Side-chain edits in an antibody Fv modelled against a Bruchini protein

A glutamate on one strand of the target forms salt bridges with both chains of the starting antibody. The target is a single domain-containing protein from Bruchini, and the sequence may cover only one domain. All structures and binding effects described here are predicted by computation and have not been measured in a laboratory.

Target sequence: MGAFVYLLFILATVHFSTAYQEIIPNDPKVNNDPQYHCNTNEKGIGGLANNQTIRIKGDCAEATCKDDKQIIITGCSPVGPPPGCTVLPGDMKKPFPECCFIIACA

Starting Fv: VH: EVQLVESGGGLVQPGGSLRLSCAASEISFSDYSMRWVRQAPGKGLEWVSDIRYSGSAYYADSVKGRFSISRDNSKNTMYLQMSDLRAEDTAVYYCARDFGFNLLLPFVWGQGTTVTVSS VL: DIQMTQSPASLSASVGDRVTISCQASQDIGSAVNWYQHKPGRAPKLLIFDASRLQTGVPSRFSGSGSGTHFTLTISSLQPEDIATYYCLQTISVIRTFGGGTKVEIK

Computed backbone of the complex, before any changes:
């Protein structure tokens, strides 16, 4: 019972520190299907319903269509390894952000 | 380490065309988004265009319709095809590698190539 | 497009002074700001990314802060080699925009 409450607080705090975000412009010429609110030719995204979030194919990242038609890409933290550290590959089969690479320091 | 070398700059008349090249020394060129940034004499830095690792291209309004960015991953080379050149396109053009979603290598700039548009 | 308004346009300071440069975004961009140093005749150099993260090889006297719409670059003790023009860049939109630049000179 208590462990779940503490875990939720920790997860909320970690979520603040992981966000890499970009905005892709909506391109209404890409698709006429009325089920899609946002559209893009960006590889791995395509058409999105309003408030839909999808895993971007081939990346450890997600795309979200906002009501104002902004497409928000959220991905792994944009850091390189400090000296003396290495990058361990993430598991692309896991959901974002668990698919992100890990920085391992000796 | 990644090194970026720009080429193809020169003197051109208004309305003319040039193609700039940016060659990278690394074999994994395709994993990165690439960028052109320019600086006109006496002016600040101006973003020109990105080509993302996906192949999607984005342009500043000032060049949209006249410039075309492309990449040839087999040659580790990015291009900027410039058409309908105007005096205000006179600048030093830098290529750069963006972080993208692959964060393994540092952000890198080339040393620049100069384009002069003059009668 | 997202506008980046940078201030001041220029400043003069003495060696050892603390220098602060501001950049304001026309909308909330989270922490998606990079700071660049540019010296004439040289390639620009990345100093700070993601508002506050120091790029490898950049001296620790440089720091960045801010989130949302207001961002700062601070040089804690200005050195002669820091004479340059400094630019912020918003990276939240794939349609990128630089601030107008801040020219830093030594008195």
């Amino acid at each position: 019972m208590g462990a779940f409450v503490y875990l939720l607080f920790i997860l909320a705090t970690v979520h603040f520190s992981t966000a890499y975000q970009e905005i892709i412009p909506n391109d209404p010429k890409v698709n006429n299907d009325p089920q899609y609110h946002c559209n893009t030719n960006e590889k791995g995204i395509g058409g999105l319903a309003n408030n839909q979030t999808i895993r971007i194919k081939g990346d450890c990242a997600e795309a979200t269509c906002k009501d104002d038609k902004q497409i928000i890409i959220t991905g792994c933290s944009p850091v390189g390894p400090p000296p003396g550290c290495t990058v361990l590959p993430g598991d692309m089969k896991k959901p974002f952000p668990e698919c992100c690479f890990i920085i391992a320091c000796a | 380490e990644v090194q970026l070398v720009e080429s193809g700059g020169g003197l051109v008349q208004p309305g003319g065309s040039l193609r700039l090249s940016c060659a990278a020394s690394e074999i994994s060129f395709s994993d990165y988004s690439m960028r052109w940034v320019r600086q006109a004499p006496g002016k600040g830095l101006e973003w020109v265009s990105d080509i993302r690792y996906s192949g999607s291209a984005y342009y500043a309004d000032s060049v949209k319709g006249r410039f075309s960015i492309s990449r040839d991953n087999s040659k580790n080379t990015m291009y900027l095809q410039m058409s309908d050149l105007r005096a205000e396109d006179t600048a030093v053009y830098y290529c750069a590698r963006d972080f993208g979603f692959n964060l393994l290598l540092p952000f890198v700039w080339g040393q620049g190539t100069t384009v002069t548009v003059s009668s | 497009d997202i506008q980046m308004t940078q201030s001041p346009a220029s400043l003069s300071a003495s060696v050892g002074d603390r220098v602060t440069i501001s950049c304001q975004a026309s909308q909330d961009i989270g922490s998606a700001v990079n700071w660049y140093q540019h010296k004439p005749g040289r390639a620009p150099k990345l100093l700070i990314f993601d508002a506050s993260r120091l790029q490898t090889g950049v001296p620790s006297r440089f720091s960045g802060s801010g989130s949302g719409t207001h961002f700062t670059l601070t040089i804690s003790s200005l050195q002669p080699e820091d004479i340059a023009t400094y630019y912020c860049l918003q990276t939240i939109s794939v349609i990128r925009t630089f601030g107008g630049g801040t020219k830093v000179e030594i008195k």

Heavy- and light-chain residues carry the prefixes H: and L: and are numbered sequentially along each chain; target residues have no prefix. The glutamate is E22, part of a strand running from Y20 to I24. Around it lie loops bearing E42 and K43, G58 to C60, and the largely nonpolar stretch P78 to P81. Each variant is made from and compared with the template, the best design so far.

Variant 1 changes R to Y at position L:96, where the CDR-L3 arginine forms a salt bridge with E22. Computed binding goes down sharply, and no reliable complex emerges. Tyrosine cannot supply the positive charge that this glutamate probably needs.

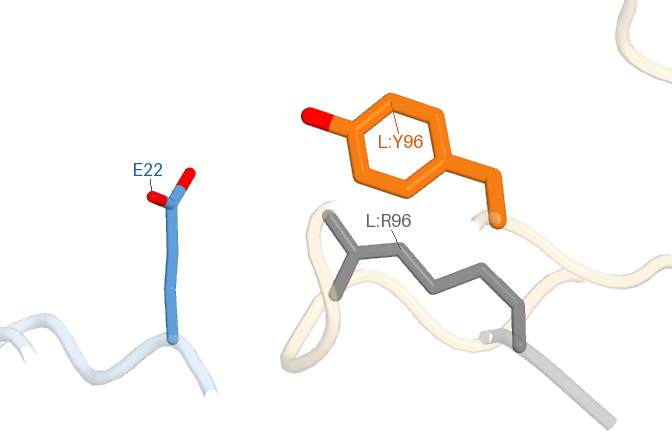
R to Y at position L:96 beside E22, with the old side chain gray, the new one orange and target residues blue. Dashes in these pictures mark polar contacts in a single prediction; the text goes by what most predictions agree on, which may be fewer bonds.

Variant 2 combines Y to A at position H:53 with V to L at position L:94. The tyrosine hydrogen-bonds to D59 and lies against it; the valine contacts E22 and I24 and pairs its backbone with I23. This is a far poorer predicted binder, with an uncertain placement. Either the loss of a partner for D59 or crowding at the strand could be responsible.

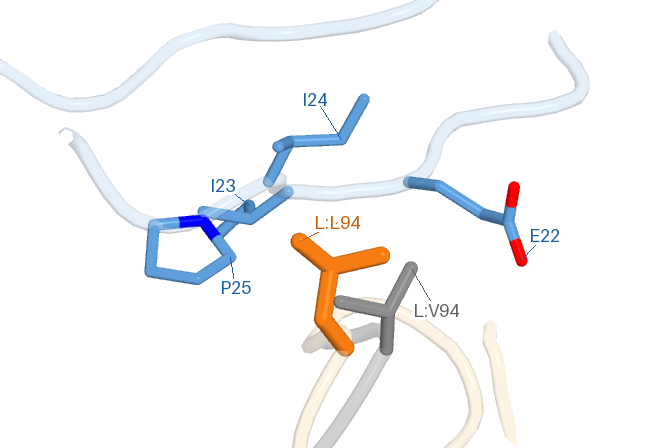
V to L at position L:94, overlaid on the template pose, with E22, I23, I24 and P25.

Variant 3 changes Y to F at positions H:53 and H:58. These CDR-H2 tyrosines hydrogen-bond to D59 and E42, respectively, and the second also rests on P25. The edits are expected to reduce affinity greatly, and no dependable pose is found. Both rings remain, suggesting that at least one hydroxyl matters.

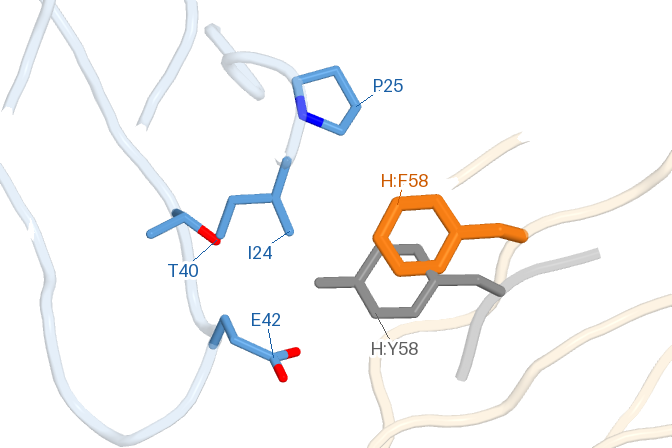
Y to F at position H:58, with I24, P25, T40 and E42.

Variant 4 changes Y to K at position H:53, replacing the ring that contacts D59. The edit is predicted to be beneficial, and this variant becomes the template. The lysine forms a salt bridge with D59 and a hydrogen bond to the G58 backbone, so charge complementarity is the likely gain. Nearby, H:S54 and H:S56 give up their hydrogen bonds to E42, and H:S56 bonds to the K43 backbone instead.

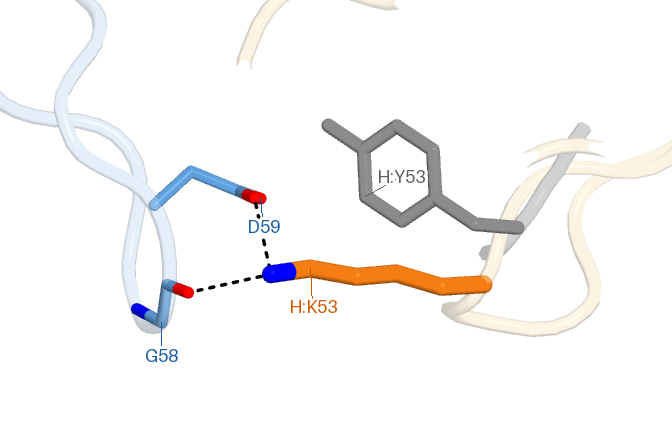
Y to K at position H:53, with G58 and D59.

Variant 5 pairs N to L at position H:102 with D to N at position L:50. The CDR-H3 asparagine hydrogen-bonds to D59, while the CDR-L2 aspartate has no persistent target contact. Computed binding goes down. L:N50 reaches P78, but H:L102 makes no lasting contact, so the lost polar interaction may outweigh the new packing.

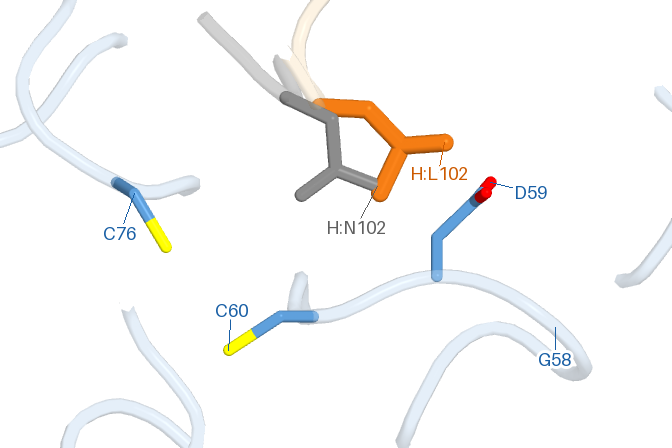
N to L at position H:102, with G58, D59, C60 and C76.

Variant 6 introduces Y to I at position H:58 and G to L at position H:100. The tyrosine engages P25 and E42; the glycine only grazes Y20. The pair is predicted to be strongly deleterious and yields no convincing complex. Isoleucine cannot hydrogen-bond to E42, and leucine may strain CDR-H3, but the effects cannot be separated.

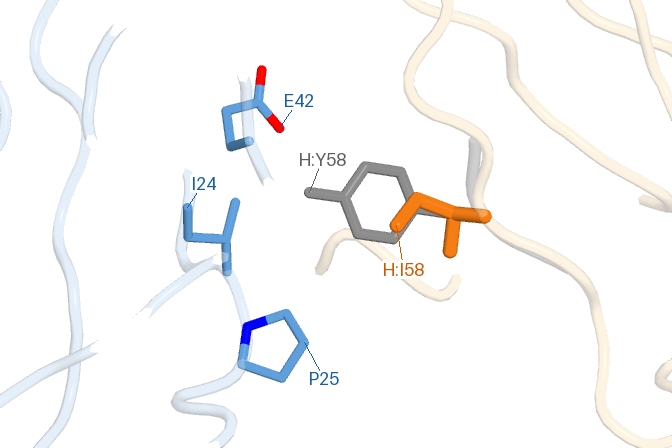
Y to I at position H:58, overlaid on the template pose, with I24, P25 and E42.

Variant 7 changes L to Y at position H:104 and P to K at position H:106, both in CDR-H3. The leucine contacts target F101, and the proline makes no regular contact. This is a better predicted binder and replaces the template. H:Y104 spreads over P78 to P81, V87 and F101, while H:K106 stays off the target. H:F101 also gains a backbone hydrogen bond with C76. A broad ring plausibly suits this proline-rich surface, although removing the binder's proline may help by reshaping the loop.

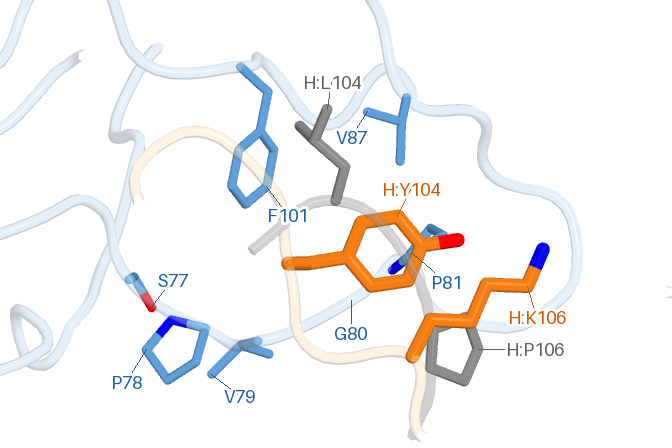
L to Y at position H:104 and P to K at position H:106, with P78 to P81, V87 and F101.

Variant 8 makes F to H at position H:99 and N to T at position H:102, which lie against Y20 and C60, respectively. Together they are expected to enhance affinity, and both are carried into the template. The histidine contacts P78 as well as Y20, the threonine adds a hydrogen bond to the C60 backbone, and L:R96 gains one to Y20. Compact polar side chains appear to fit here, though neither edit is tested alone.

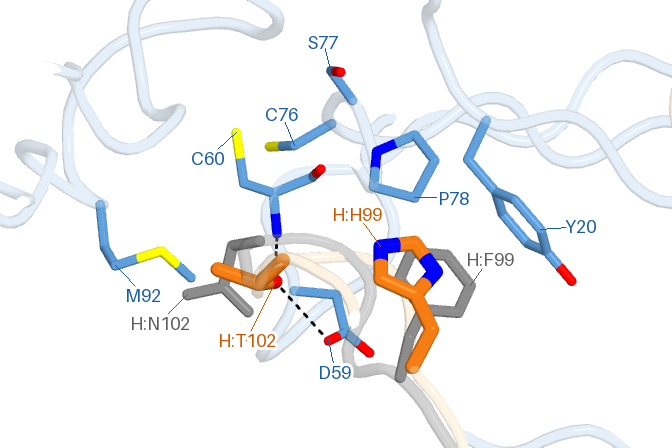
F to H at position H:99 and N to T at position H:102, with Y20, C60 and P78.

Variant 9 changes S to D at position H:54, where the serine touches K43 and hydrogen-bonds to it through the binder backbone. Computed binding falls steeply, leaving no trustworthy pose. Despite the neighbouring lysine, this spot may accommodate only a small neutral residue, particularly with acidic E42 close by.

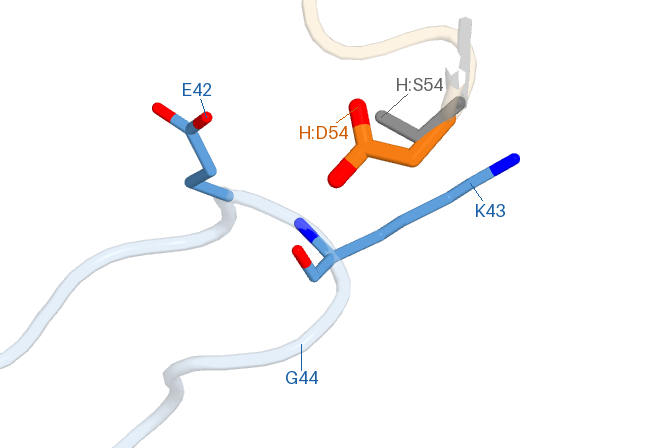
S to D at position H:54, overlaid on the template pose, with E42, K43 and G44.

Variant 10 changes D to V at position L:50, a residue without stable target contacts. The edit is expected to reduce affinity considerably. Valine just brushes P78, while the H:T102 hydrogen bond to C60 and some packing against E22 and E42 disappear. Local contacts do not explain this; the aspartate may support the binding loops indirectly.

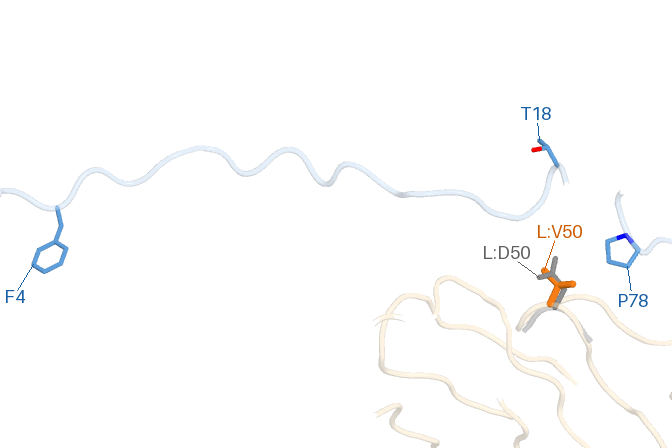
D to V at position L:50, with F4, T18 and P78.

Variant 11 couples Y to I at position H:58 with S to K at position L:31. The tyrosine lies on P25 and E42 and hydrogen-bonds to the latter; the serine does not consistently touch the target. The result is a much poorer predicted binder with no settled pose. The edit shared with variant 6 casts suspicion on the loss of the tyrosine.

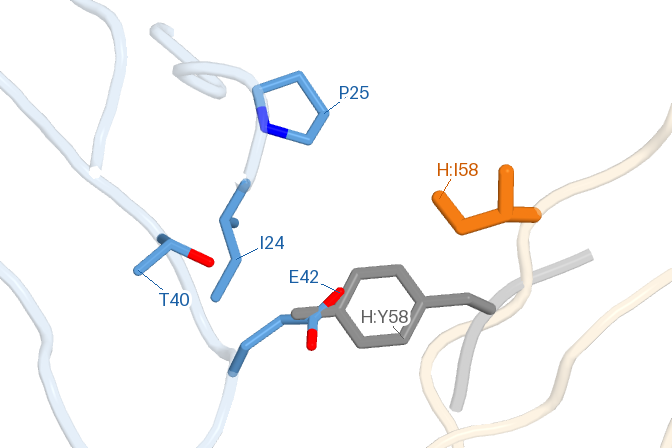
Y to I at position H:58, with I24, P25, T40 and E42.

Variant 12 tries Y to R at position H:58, again at P25 and E42, with R to K at position L:53, which rests on V79. The combination is predicted to be highly deleterious, and the complex is poorly defined. Arginine could in principle pair with E42, but may not replace the ring against P25. The light-chain edit may also contribute.

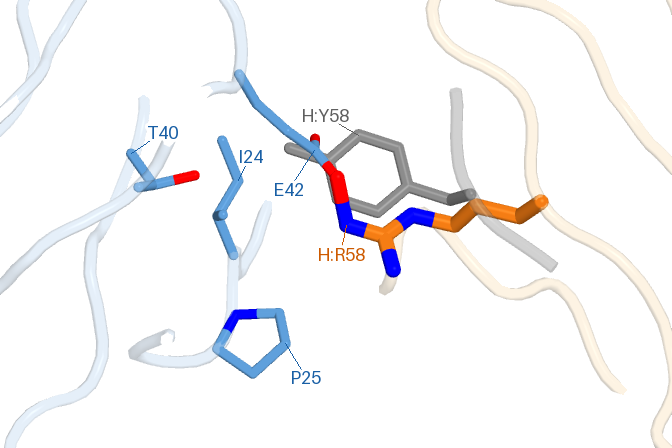
Y to R at position H:58, with I24, P25, T40 and E42.

Variant 13 changes S to P at position H:54, the K43 contact, and G to E at position L:30, which has no sustained contact. Computed binding goes down markedly. The pose shifts: L:E30 meets Q21, but H:P54 leaves the target and H:K53 loses G58 and D59. Proline restricts the backbone and lacks an amide hydrogen, so it may disrupt CDR-H2.

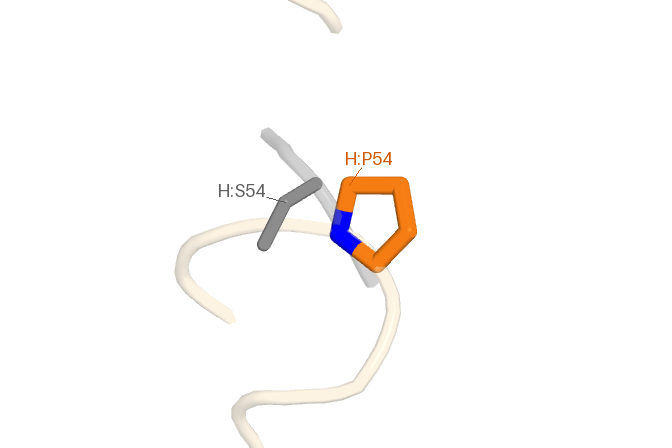
S to P at position H:54, with the template binder overlaid on the new pose and no target residue near enough to draw.

Variant 14 changes L to Y at position H:103, which skims S77 and F101 of the target. The edit is predicted to be about neutral and is not retained. Tyrosine makes the same marginal contacts, suggesting a peripheral position, and L:R96 loses its hydrogen bond to Y20.

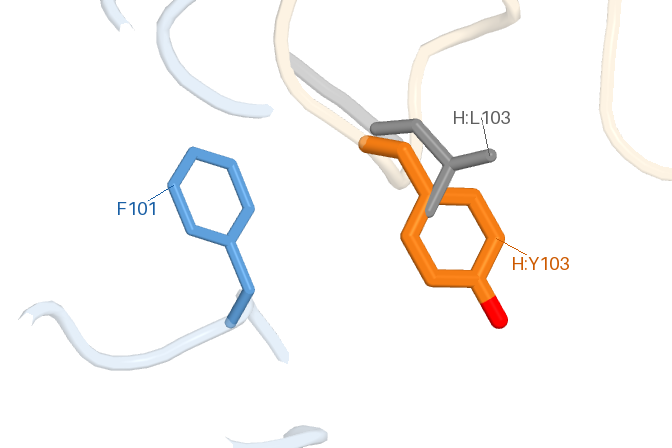
L to Y at position H:103, with target F101.

Variant 15 makes K to Y at position H:53, the partner of G58 and D59, and D to L at position L:28, which makes no enduring contact. These edits are expected to reduce affinity substantially. Tyrosine hydrogen-bonds to D59 but supplies neither the salt bridge nor the G58 bond, and H:L28's light-chain counterpart in this variant, L:L28, gains no contact. Consistent with variant 4, the missing charge is the likely cause.

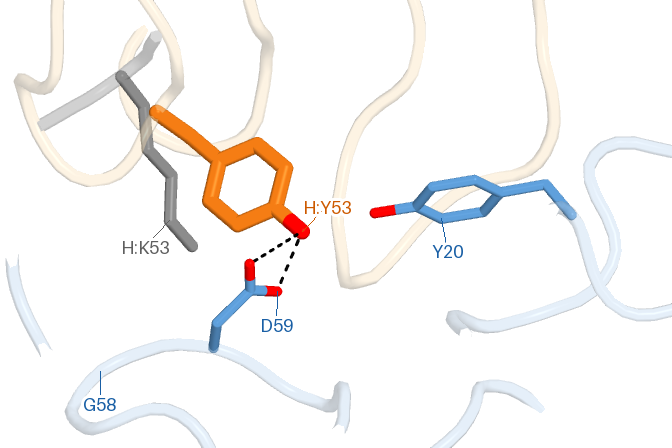
K to Y at position H:53, with Y20, G58 and D59.

Variant 16 combines L to I at position H:103, lightly touching S77 and F101, with I to V at position L:92, which contacts Q21 and I23 and pairs with the I23 backbone. Computed binding drops heavily, and no credible pose remains. Since H:103 tolerates tyrosine, reduced packing at L:92 is a reasonable suspect, although a β-branched residue could also distort CDR-H3.

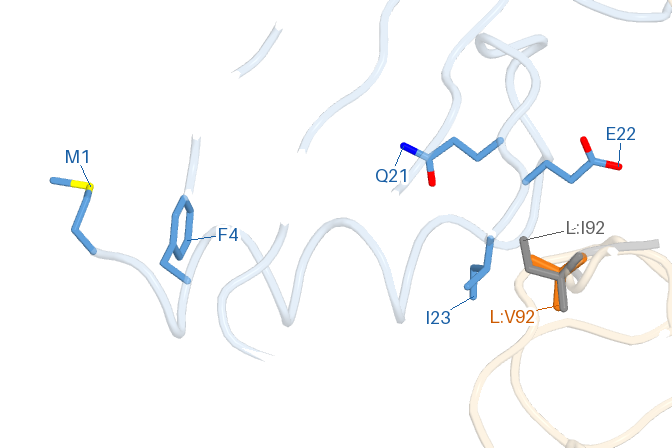
I to V at position L:92, with Q21, E22 and I23.

Variant 17 changes S to D at position H:56, which contacts E42 and the K43 backbone, and Y to Q at position H:104, which covers P78 to P81, V87 and F101. It is a far poorer predicted binder and cannot be placed reliably. Repulsion from E42 and loss of aromatic packing are both plausible causes.

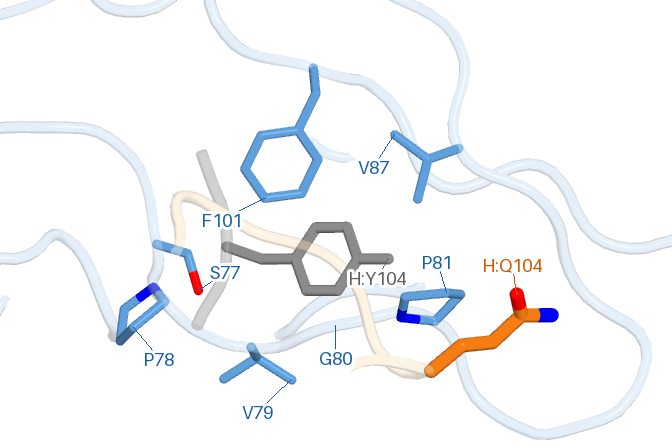
Y to Q at position H:104, overlaid on the template pose, with P78 to P81, V87 and F101.

Variant 18 pairs K to Y at position H:53, which engages G58 and D59, with T to S at position H:102, which packs and hydrogen-bonds at C60. The edits are predicted to be severely deleterious. Tyrosine again contacts D59 without a salt bridge, the CDR-H2 hydrogen bonds to K43 vanish, and H:S102 loses C60. Threonine's methyl group may help orient its hydroxyl, but the lysine's removal confounds that reading.

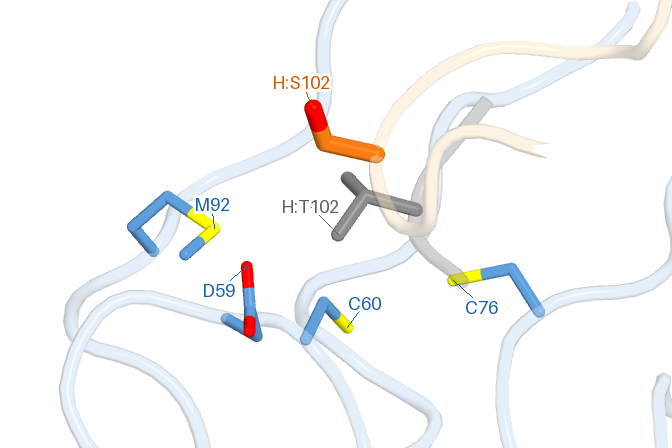
T to S at position H:102, with D59, C60, C76 and M92.

The best design is variant 8, a far better predicted binder than the start, with a confidently modelled interface. It carries H:K53, H:H99, H:T102, H:Y104 and H:K106, and its light chain is unchanged.

Final Fv: VH: EVQLVESGGGLVQPGGSLRLSCAASEISFSDYSMRWVRQAPGKGLEWVSDIRKSGSAYYADSVKGRFSISRDNSKNTMYLQMSDLRAEDTAVYYCARDHGFTLYLKFVWGQGTTVTVSS VL: DIQMTQSPASLSASVGDRVTISCQASQDIGSAVNWYQHKPGRAPKLLIFDASRLQTGVPSRFSGSGSGTHFTLTISSLQPEDIATYYCLQTISVIRTFGGGTKVEIK

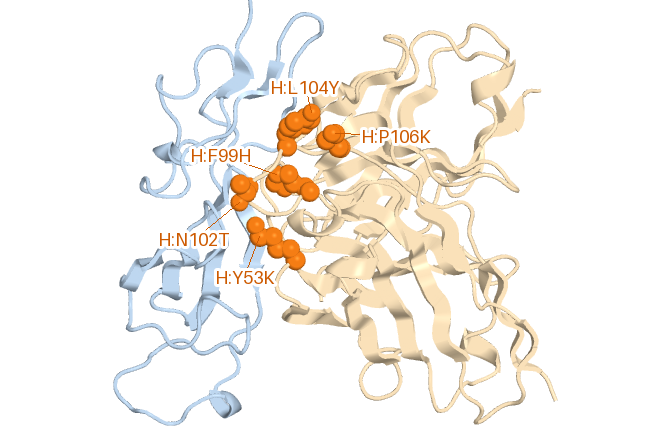
The whole final complex, with the target pale blue, the binder pale orange and side chains that differ from the start as orange spheres.

The predictions favor positive charge opposite this target's acidic residues: lysine at H:53 for D59 and arginine at L:96 for E22, alongside the unedited H:R52, which bridges E22 and E42. They favor aromatic rings on the nonpolar surfaces, with H:Y104 over P78 to P81 and the unedited H:F101 against Y20 and I73. They also support H:Y58 between P25 and E42, compact polar residues at H:99 and H:102, and L:I92 and L:V94 along the strand at I23, although this evidence comes from paired edits. They disfavor acidic or backbone-restricting replacements for the CDR-H2 serines near E42 and K43, and a hydrophobic replacement for L:D50, even though that residue makes no lasting contact with the target.